# Antibody changes against ribosomal protein bL12

The target is large ribosomal subunit protein bL12 from Caulobacter vibrioides.

Target sequence: MSKLEKLVEELSTLSVLEAAELSKLLEEKWGVSAAAPVAVAAAGGAAAAPAEAAEEQTEFTVVLVDGGDKKINVIKEVRGVRPDLGLKEAKDLVEGAPQNVVENVSKQQAEEISKKLTEAGAKIQIK

Starting antibody Fv, numbered sequentially along each chain: VH: QVQLQESGPGLVKPSQTLSLTCSFSGFSLSSEDFGAGWIRQPSGKGLEWLAHIYAGDRIVYNPSLKSRLTISKDTSKNQVSLKITSVTAADTAVYFCAHVDVDIHAFDYWGQGTLVTVSS VL: DIQMTQSTSSLSASVGDRVTITCRASQSIEGELNWYQQKPGKAVKLLIYYASSLHSGVPSRFSGSGSGTDYTLTISSLQQEDFATYFCQQDYRFPLTFGQGTKLEIK

Predicted starting complex, target first:
Amino acid sequence: MSKLEKLVEELSTLSVLEAAELSKLLEEKWGVSAAAPVAVAAAGGAAAAPAEAAEEQTEFTVVLVDGGDKKINVIKEVRGVRPDLGLKEAKDLVEGAPQNVVENVSKQQAEEISKKLTEAGAKIQIK
Amino acid sequence: QVQLQESGPGLVKPSQTLSLTCSFSGFSLSSEDFGAGWIRQPSGKGLEWLAHIYAGDRIVYNPSLKSRLTISKDTSKNQVSLKITSVTAADTAVYFCAHVDVDIHAFDYWGQGTLVTVSS
Amino acid sequence: DIQMTQSTSSLSASVGDRVTITCRASQSIEGELNWYQQKPGKAVKLLIYYASSLHSGVPSRFSGSGSGTDYTLTISSLQQEDFATYFCQQDYRFPLTFGQGTKLEIK
């Protein structure tokens, strides 16, 4: 068993909290923190995928491309996702497609919202 | 049950900033269906909507007051706050916070209100 | 902005009366209309949402109706605890706006 394989086994016993603390201790021991790459290089667990994690998009925009044939259903779902819109604003958003429905949401939120709107009859793009 | 209580300064001098806090119980500000608003009522007059804040920090202000209003939330304290800058006597009112039901789009639970007087 | 007008500022009635309070919007609000009850020293209460839907815990003597620009709140048999000020409010578009209120007083 190689030195690296042993380290993987030992590091795999850490909780998420312990891995975060180890990452911080290593950062301190090896020198200066770099603000931009800290999230990429800091997590020992993310070390297996730190470049992928650093390049991975974390904030998404759900775009309503077209409201489809059943706009009433899409408007209802838009109001559920955007409770800050009155009925008129939600109608204007759907009728004015393409429009952003939400911005700066997680991948999971974007996929859930896209599913709801697509099931209501809309064409959606996540970017 | 959702309960709300306003807290405010009582008296504020003209040109100063009015700061209000609303404490929630029976509902978490971390909820994905969270909504809250501020409404005021000058003595003997009608209700004026000021601002809403929702989950994800979505905010809507009354455009007539937008330049002077700031609404925020503190999920660790389960509180919503409102600031009104550059106050005048016209800002004297009872200030209410209210929970917003995001499914029915109404103010379903209100606090008892707190009087704020702007006076020299 | 959408103006909400309650043309009657004060109404006198007796216990047992049927009372109707009206609210007019300056443009169609497509049923996006709420009714609230306010008593001095008490928290405001939601009565009706979506023009006609009764909020949880509100007595069945309260009802709402209307469409377009014209809406009504009806109390079918007035009770002692119903003497209060009633406000309509639109949620059709921002800014949210309220009627001036109708005060229901003992005759």

All structures and binding effects here are computed rather than measured.

## Round 1: heavy-chain V102W, light-chain R93N

Problem: Is predicted binding gained or reduced with these changes?

Solution: Greatly reduced. In the starting design, heavy-chain V102 rests against target P83, and light-chain R93 against target K88. The variant has no reliable pose. Tryptophan may crowd the proline, but either change could be responsible, and the starting design remains the incumbent.

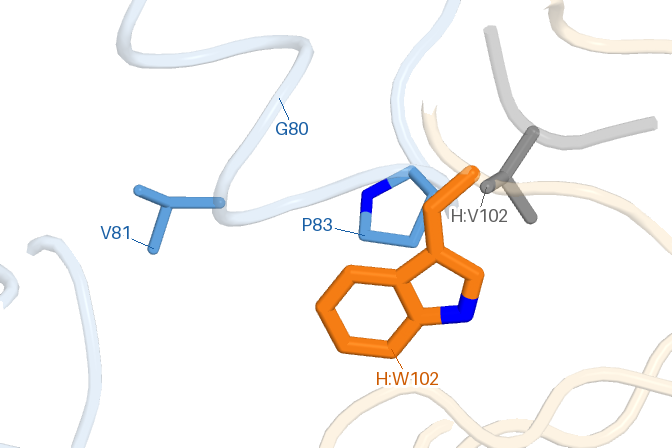
Heavy-chain V102W near target G80, V81 and P83, with the old side chain gray, the new one orange and target residues blue. In every panel, a dashed line is a polar contact in that particular model; the description keeps to bonds found in a majority of the models.

## Round 2: heavy-chain R58E, light-chain Y92Q

Problem: Does this variant weaken or strengthen the modelled association?

Solution: It weakens it sharply. Heavy-chain R58 lies against target R82 and D84, so glutamate might trade repulsion from one for repulsion from the other. Light-chain Y92Q also removes a ring that covers target L87 and K88. No dependable pose emerges to separate these explanations.

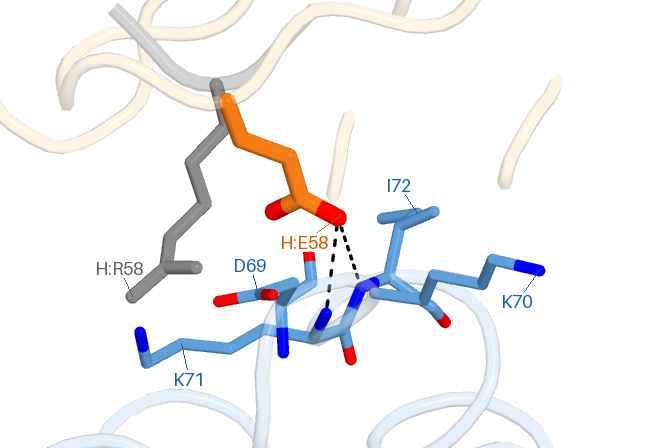
Heavy-chain R58E with target D69, K70, K71 and I72, the old binder overlaid on the new pose.

## Round 3: light-chain Y92D and R93E

Problem: Compared with the incumbent, has predicted binding improved?

Solution: No, it has probably declined. Light-chain D92 keeps the backbone hydrogen bond to target L87 but loses the one to K88, along with the ring's packing. Light-chain E93 makes no lasting contact, so acids placed near target K88 do not necessarily pair with it.

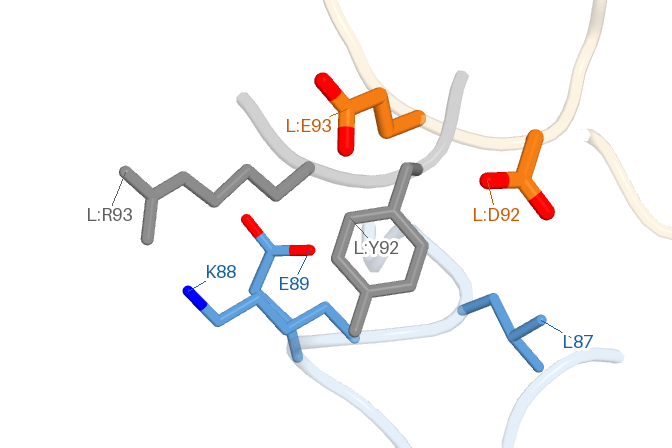
Light-chain Y92D and R93E beside target L87, K88 and E89.

## Round 4: heavy-chain H105D, light-chain Y92L

Problem: Do these changes improve or worsen computed binding?

Solution: They worsen it greatly. Heavy-chain H105 leans on target R79, where aspartate might seem complementary, yet the variant cannot be placed reliably. Leucine may also be a poor substitute for the light-chain Y92 ring against target L87 and K88.

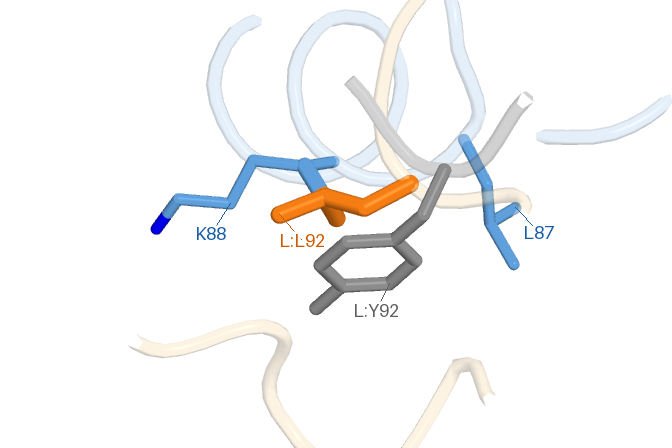
Light-chain Y92L beside target L87 and K88.

## Round 5: heavy-chain F107M, light-chain F94Y

Problem: Is binding expected to rise or fall with this pair?

Solution: It is expected to rise greatly, and both changes enter the incumbent. Light-chain Y94 keeps phenylalanine's contacts with target D84, L85 and E89, while its hydroxyl allows a hydrogen bond to the D84 backbone. Light-chain E30 also settles against target L87. Heavy-chain position 107 has no stable target contact before or after, but could shape its loop, so neither change earns sole credit.

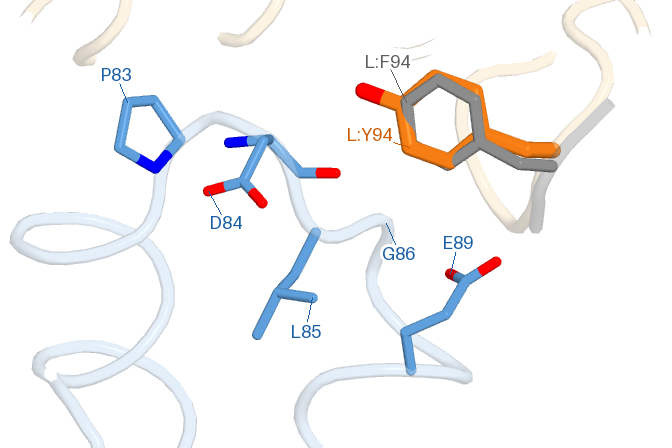
Light-chain F94Y among target P83, D84, L85, G86 and E89.

## Round 6: heavy-chain H105R

Problem: Does H105R weaken or strengthen the predicted association?

Solution: It does neither, and the incumbent stays. Arginine still lies against target R79 and adds hydrogen bonds to the target backbone at P83 and L85. Those gains may be offset by like charges meeting, and by heavy-chain Y54 losing its bond to target P83 and heavy-chain V60 leaving target D84.

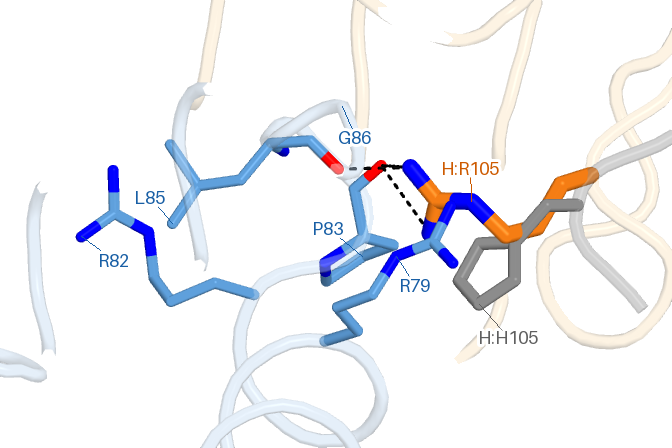
Heavy-chain H105R among target R79, R82, P83, L85 and G86.

## Round 7: heavy-chain H105D, light-chain E30V

Problem: Is this version predicted to bind better than the incumbent?

Solution: No, far worse, with no trustworthy pose. Valine cannot keep the salt bridge from light-chain E30 to target K91. Heavy-chain D105 may also be repelled by the target backbone oxygens near R79, though it is never tested alone.

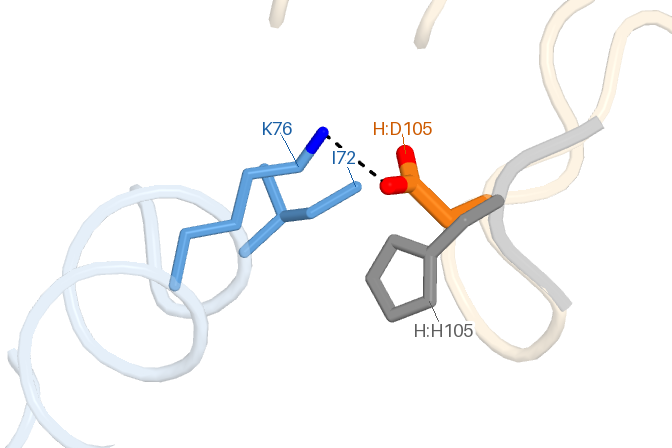
Heavy-chain H105D with target I72 and K76, the old binder overlaid on the new pose.

## Round 8: heavy-chain E32N, light-chain R93N

Problem: Do these asparagines improve or worsen modelled binding?

Solution: They worsen it. Heavy-chain position 32 loses a glancing contact with target Q109, while light-chain N93 still meets target K88. Heavy-chain R58 and H105 even gain polar interactions with target D84 and R79, respectively. The contacts do not explain the decline.

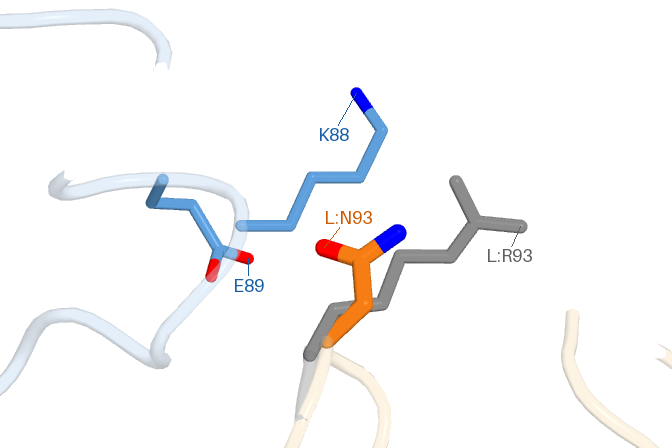
Light-chain R93N beside target K88 and E89.

## Round 9: heavy-chain Y54F, light-chain H55Y

Problem: Is computed binding gained or reduced here?

Solution: Neither, so the incumbent stands. Heavy-chain F54 loses the hydrogen bond to target P83 but still covers P83 and D84, suggesting that the hydroxyl is dispensable. Heavy-chain R58 gains a salt bridge to target D84, which may compensate. Neither residue at light-chain position 55 steadily engages the target.

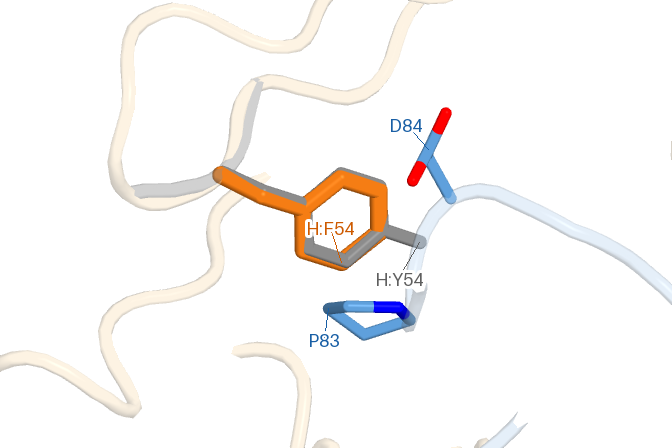
Heavy-chain Y54F with target P83 and D84, the old binder overlaid on the new pose.

## Round 10: heavy-chain H105R, light-chain D91H

Problem: Does this pair weaken or strengthen the predicted association?

Solution: It strengthens it, and both changes carry forward. Where histidine simply rests on target R79, heavy-chain R105 hydrogen-bonds to the target backbone at R79, R82, P83 and L85. Arginine's spread of donors suits a loop presenting carbonyl oxygens.

Light-chain H91 gives up aspartate's salt bridge to target R79 and only grazes the site, while light-chain Y94 loses its bond to target D84. Since H105R alone is neutral, H91 plausibly helps the arginine settle into the loop.

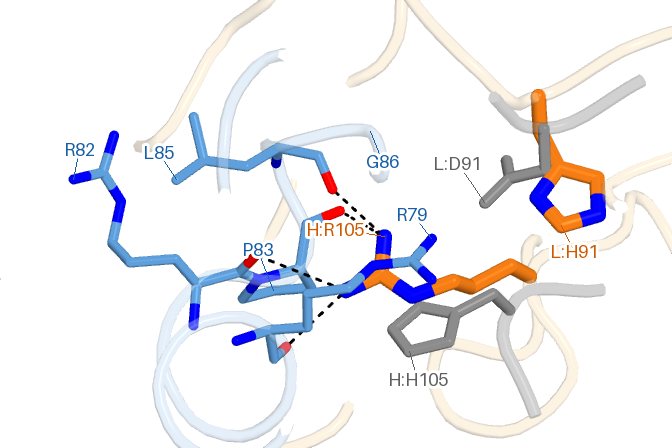
Heavy-chain H105R and light-chain D91H among target R79, R82, P83, L85 and G86.

## Round 11: light-chain Y92V and Y94M

Problem: Against the incumbent, has modelled binding improved?

Solution: No, it has fallen steeply. Light-chain V92 holds target L87 but releases K88, and light-chain M94 holds target E89 but leaves D84 and L85. The salt bridge from light-chain E30 to target K91 also disappears. Removing both rings probably leaves too little of the loop covered.

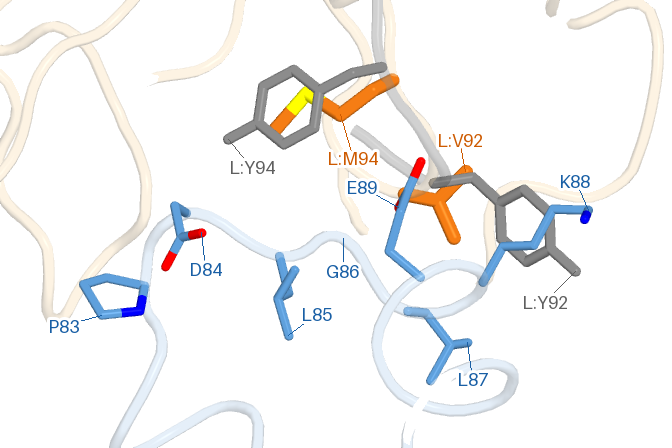
Light-chain Y92V and Y94M along target P83 through E89.

## Round 12: heavy-chain Y54F

Problem: Does Y54F alone improve or worsen predicted binding?

Solution: Neither; it looks neutral and is not kept. In this incumbent, heavy-chain Y54 already lacks its hydrogen bond, and either ring sits against target P83 and D84. The hydroxyl again appears to add little.

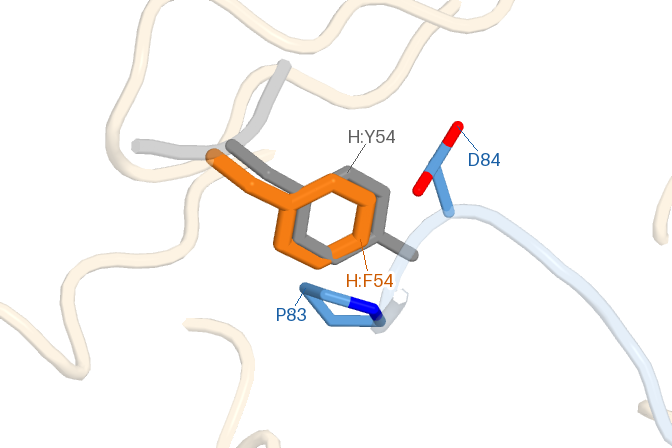
Heavy-chain Y54F beside target P83 and D84.

## Round 13: heavy-chain G56L and V102T

Problem: Is expected binding gained or reduced with these changes?

Solution: It is about unchanged, and the incumbent stays. Heavy-chain L56 merely brushes target V105 and Q109, where glycine has no steady contact. Heavy-chain T102 keeps valine's contact with target P83, probably because the two side chains share a small, branched shape.

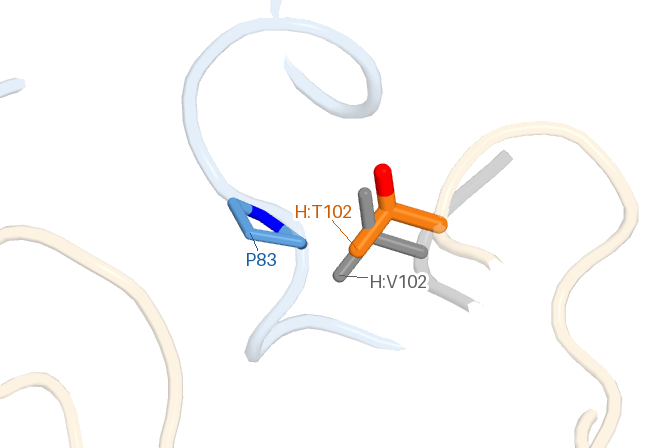
Heavy-chain V102T beside target P83.

## Round 14: heavy-chain R105I, light-chain R93Q

Problem: Does this variant weaken or strengthen the computed association?

Solution: It weakens it severely. Heavy-chain I105 scarcely reaches target R79, and its side chain cannot donate arginine's hydrogen bonds to the loop. Light-chain Q93 preserves the contact with target K88, making R105I the likelier cause, though it is not isolated.

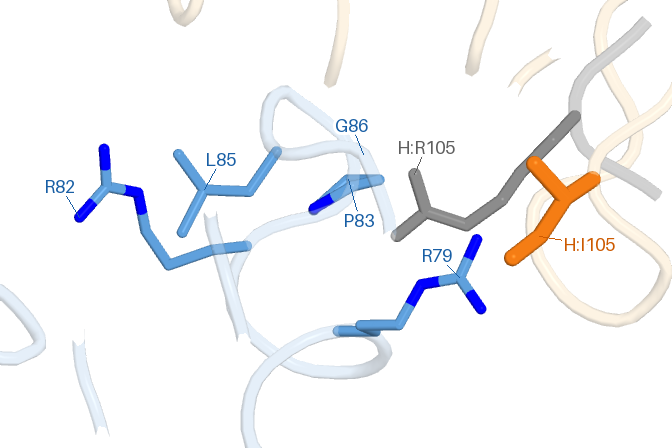
Heavy-chain R105I among target R79, R82, P83, L85 and G86.

## Round 15: light-chain Y94R

Problem: Does Y94R improve on the incumbent's predicted binding?

Solution: No, it is on a par, and tyrosine stays. Light-chain R94 gives up packing against target D84 and L85, but bonds to the D84 backbone and forms a salt bridge with target E89. The polar gains seem to balance the loss of the ring.

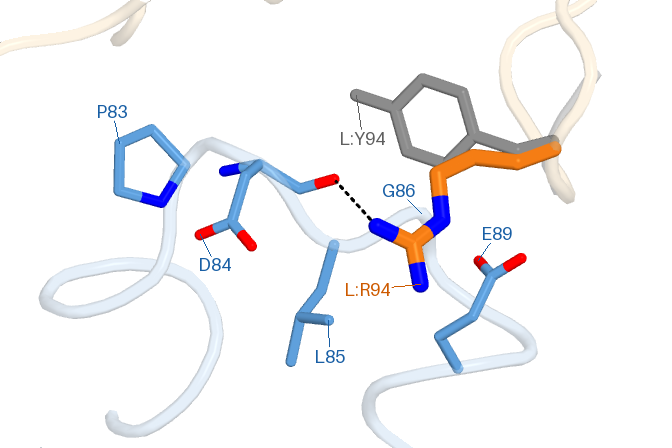
Light-chain Y94R among target P83, D84, L85, G86 and E89.

## Round 16: light-chain R93S

Problem: Does R93S improve or worsen modelled binding?

Solution: It improves it slightly and joins the incumbent. Serine still touches target K88, without placing a positive charge beside it. Light-chain Y94 regains its bond to target D84 and leans on E89. Heavy-chain R58 forms a salt bridge with target D84, while heavy-chain V60 loses contact there. A small side chain may let its neighbors settle, since charge removal alone is a doubtful explanation: the asparagine and glutamine variants fare worse, albeit alongside other changes.

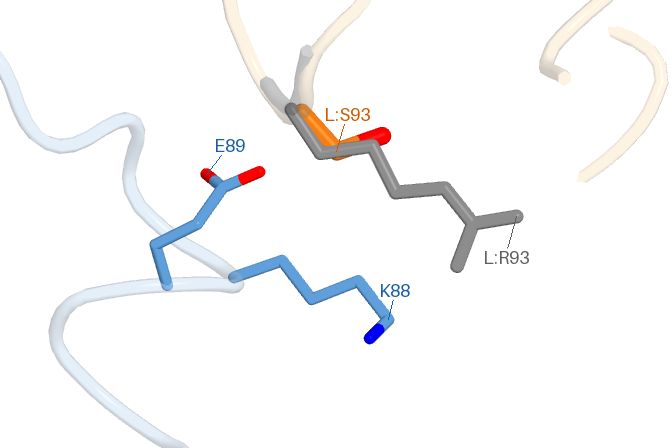
Light-chain R93S beside target K88 and E89.

## Round 17: heavy-chain R58Y, light-chain E32D

Problem: Is predicted binding gained or reduced with this pair?

Solution: Greatly reduced. Heavy-chain Y58 still lies against target R82 and D84 but forfeits the D84 salt bridge. The shorter light-chain D32 keeps its salt bridge to target R79 yet no longer reaches L87. Light-chain Y94 also loses its bond to target D84. Both charge and reach may matter.

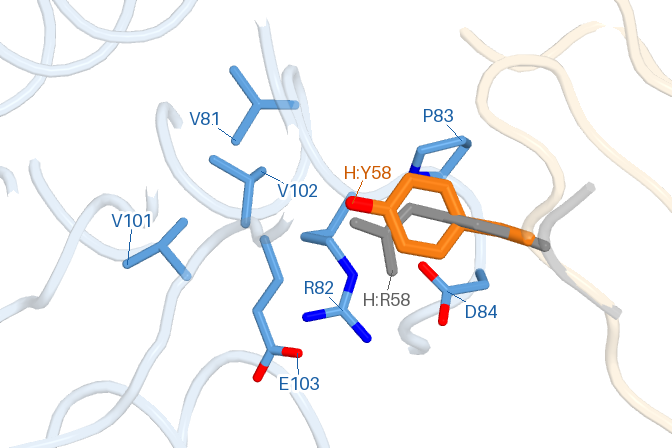
Heavy-chain R58Y near target V81 through D84 and V101 through E103.

## Round 18: heavy-chain Y54I, light-chain E32I

Problem: Do these isoleucines weaken or strengthen the modelled association?

Solution: They weaken it drastically, leaving no credible pose. Light-chain I32 cannot form glutamate's salt bridge with target R79, and heavy-chain I54 lacks the flat ring that covers target P83 and D84. Either loss could account for the result.

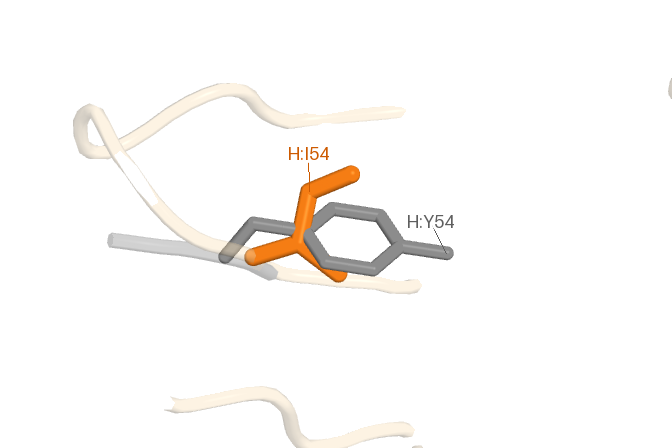
Heavy-chain Y54I, with the old binder overlaid on the new pose.

## The resulting design

The overall best is the incumbent from round 16, carrying heavy-chain H105R and F107M with light-chain D91H, R93S and F94Y. It is predicted to bind far better than the starting design, and its interface is modelled with confidence.

Final sequence: VH: QVQLQESGPGLVKPSQTLSLTCSFSGFSLSSEDFGAGWIRQPSGKGLEWLAHIYAGDRIVYNPSLKSRLTISKDTSKNQVSLKITSVTAADTAVYFCAHVDVDIRAMDYWGQGTLVTVSS VL: DIQMTQSTSSLSASVGDRVTITCRASQSIEGELNWYQQKPGKAVKLLIYYASSLHSGVPSRFSGSGSGTDYTLTISSLQQEDFATYFCQQHYSYPLTFGQGTKLEIK

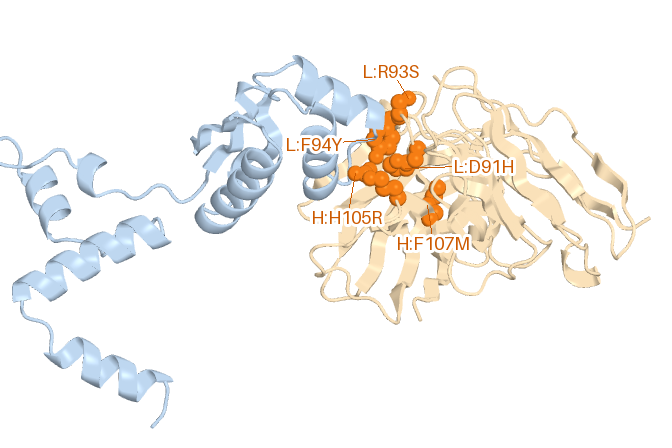
The final complex, with the target pale blue, the binder pale orange and side chains that differ from the start as orange spheres.

## What this target wants

The predictions favor a binder that grips target R79 through K91, often by the backbone. Arginine at heavy-chain 105 supplies hydrogen bonds to that backbone, with a benefit seen when light-chain 91 is histidine. Aromatic rings cover the loop: tyrosine or phenylalanine at heavy-chain 54 over target P83 and D84, and tyrosine at light-chain 92 over target L87 and K88. Light-chain 94 suits a donor that reaches the target D84 backbone, either tyrosine or arginine.

Around these, the favored designs keep long charged side chains, pairing heavy-chain R58 with target D84, light-chain E32 with target R79, and light-chain E30 with target K91. Compact residues suit heavy-chain 102 (valine or threonine) and light-chain 93 (serine).

The predictions disfavor aspartate or isoleucine at heavy-chain 105, tryptophan at heavy-chain 102, losing the ring at heavy-chain 54 or light-chain 92, and replacing those long charged side chains. These warnings all come from paired changes, so the cost of each individual change remains an inference.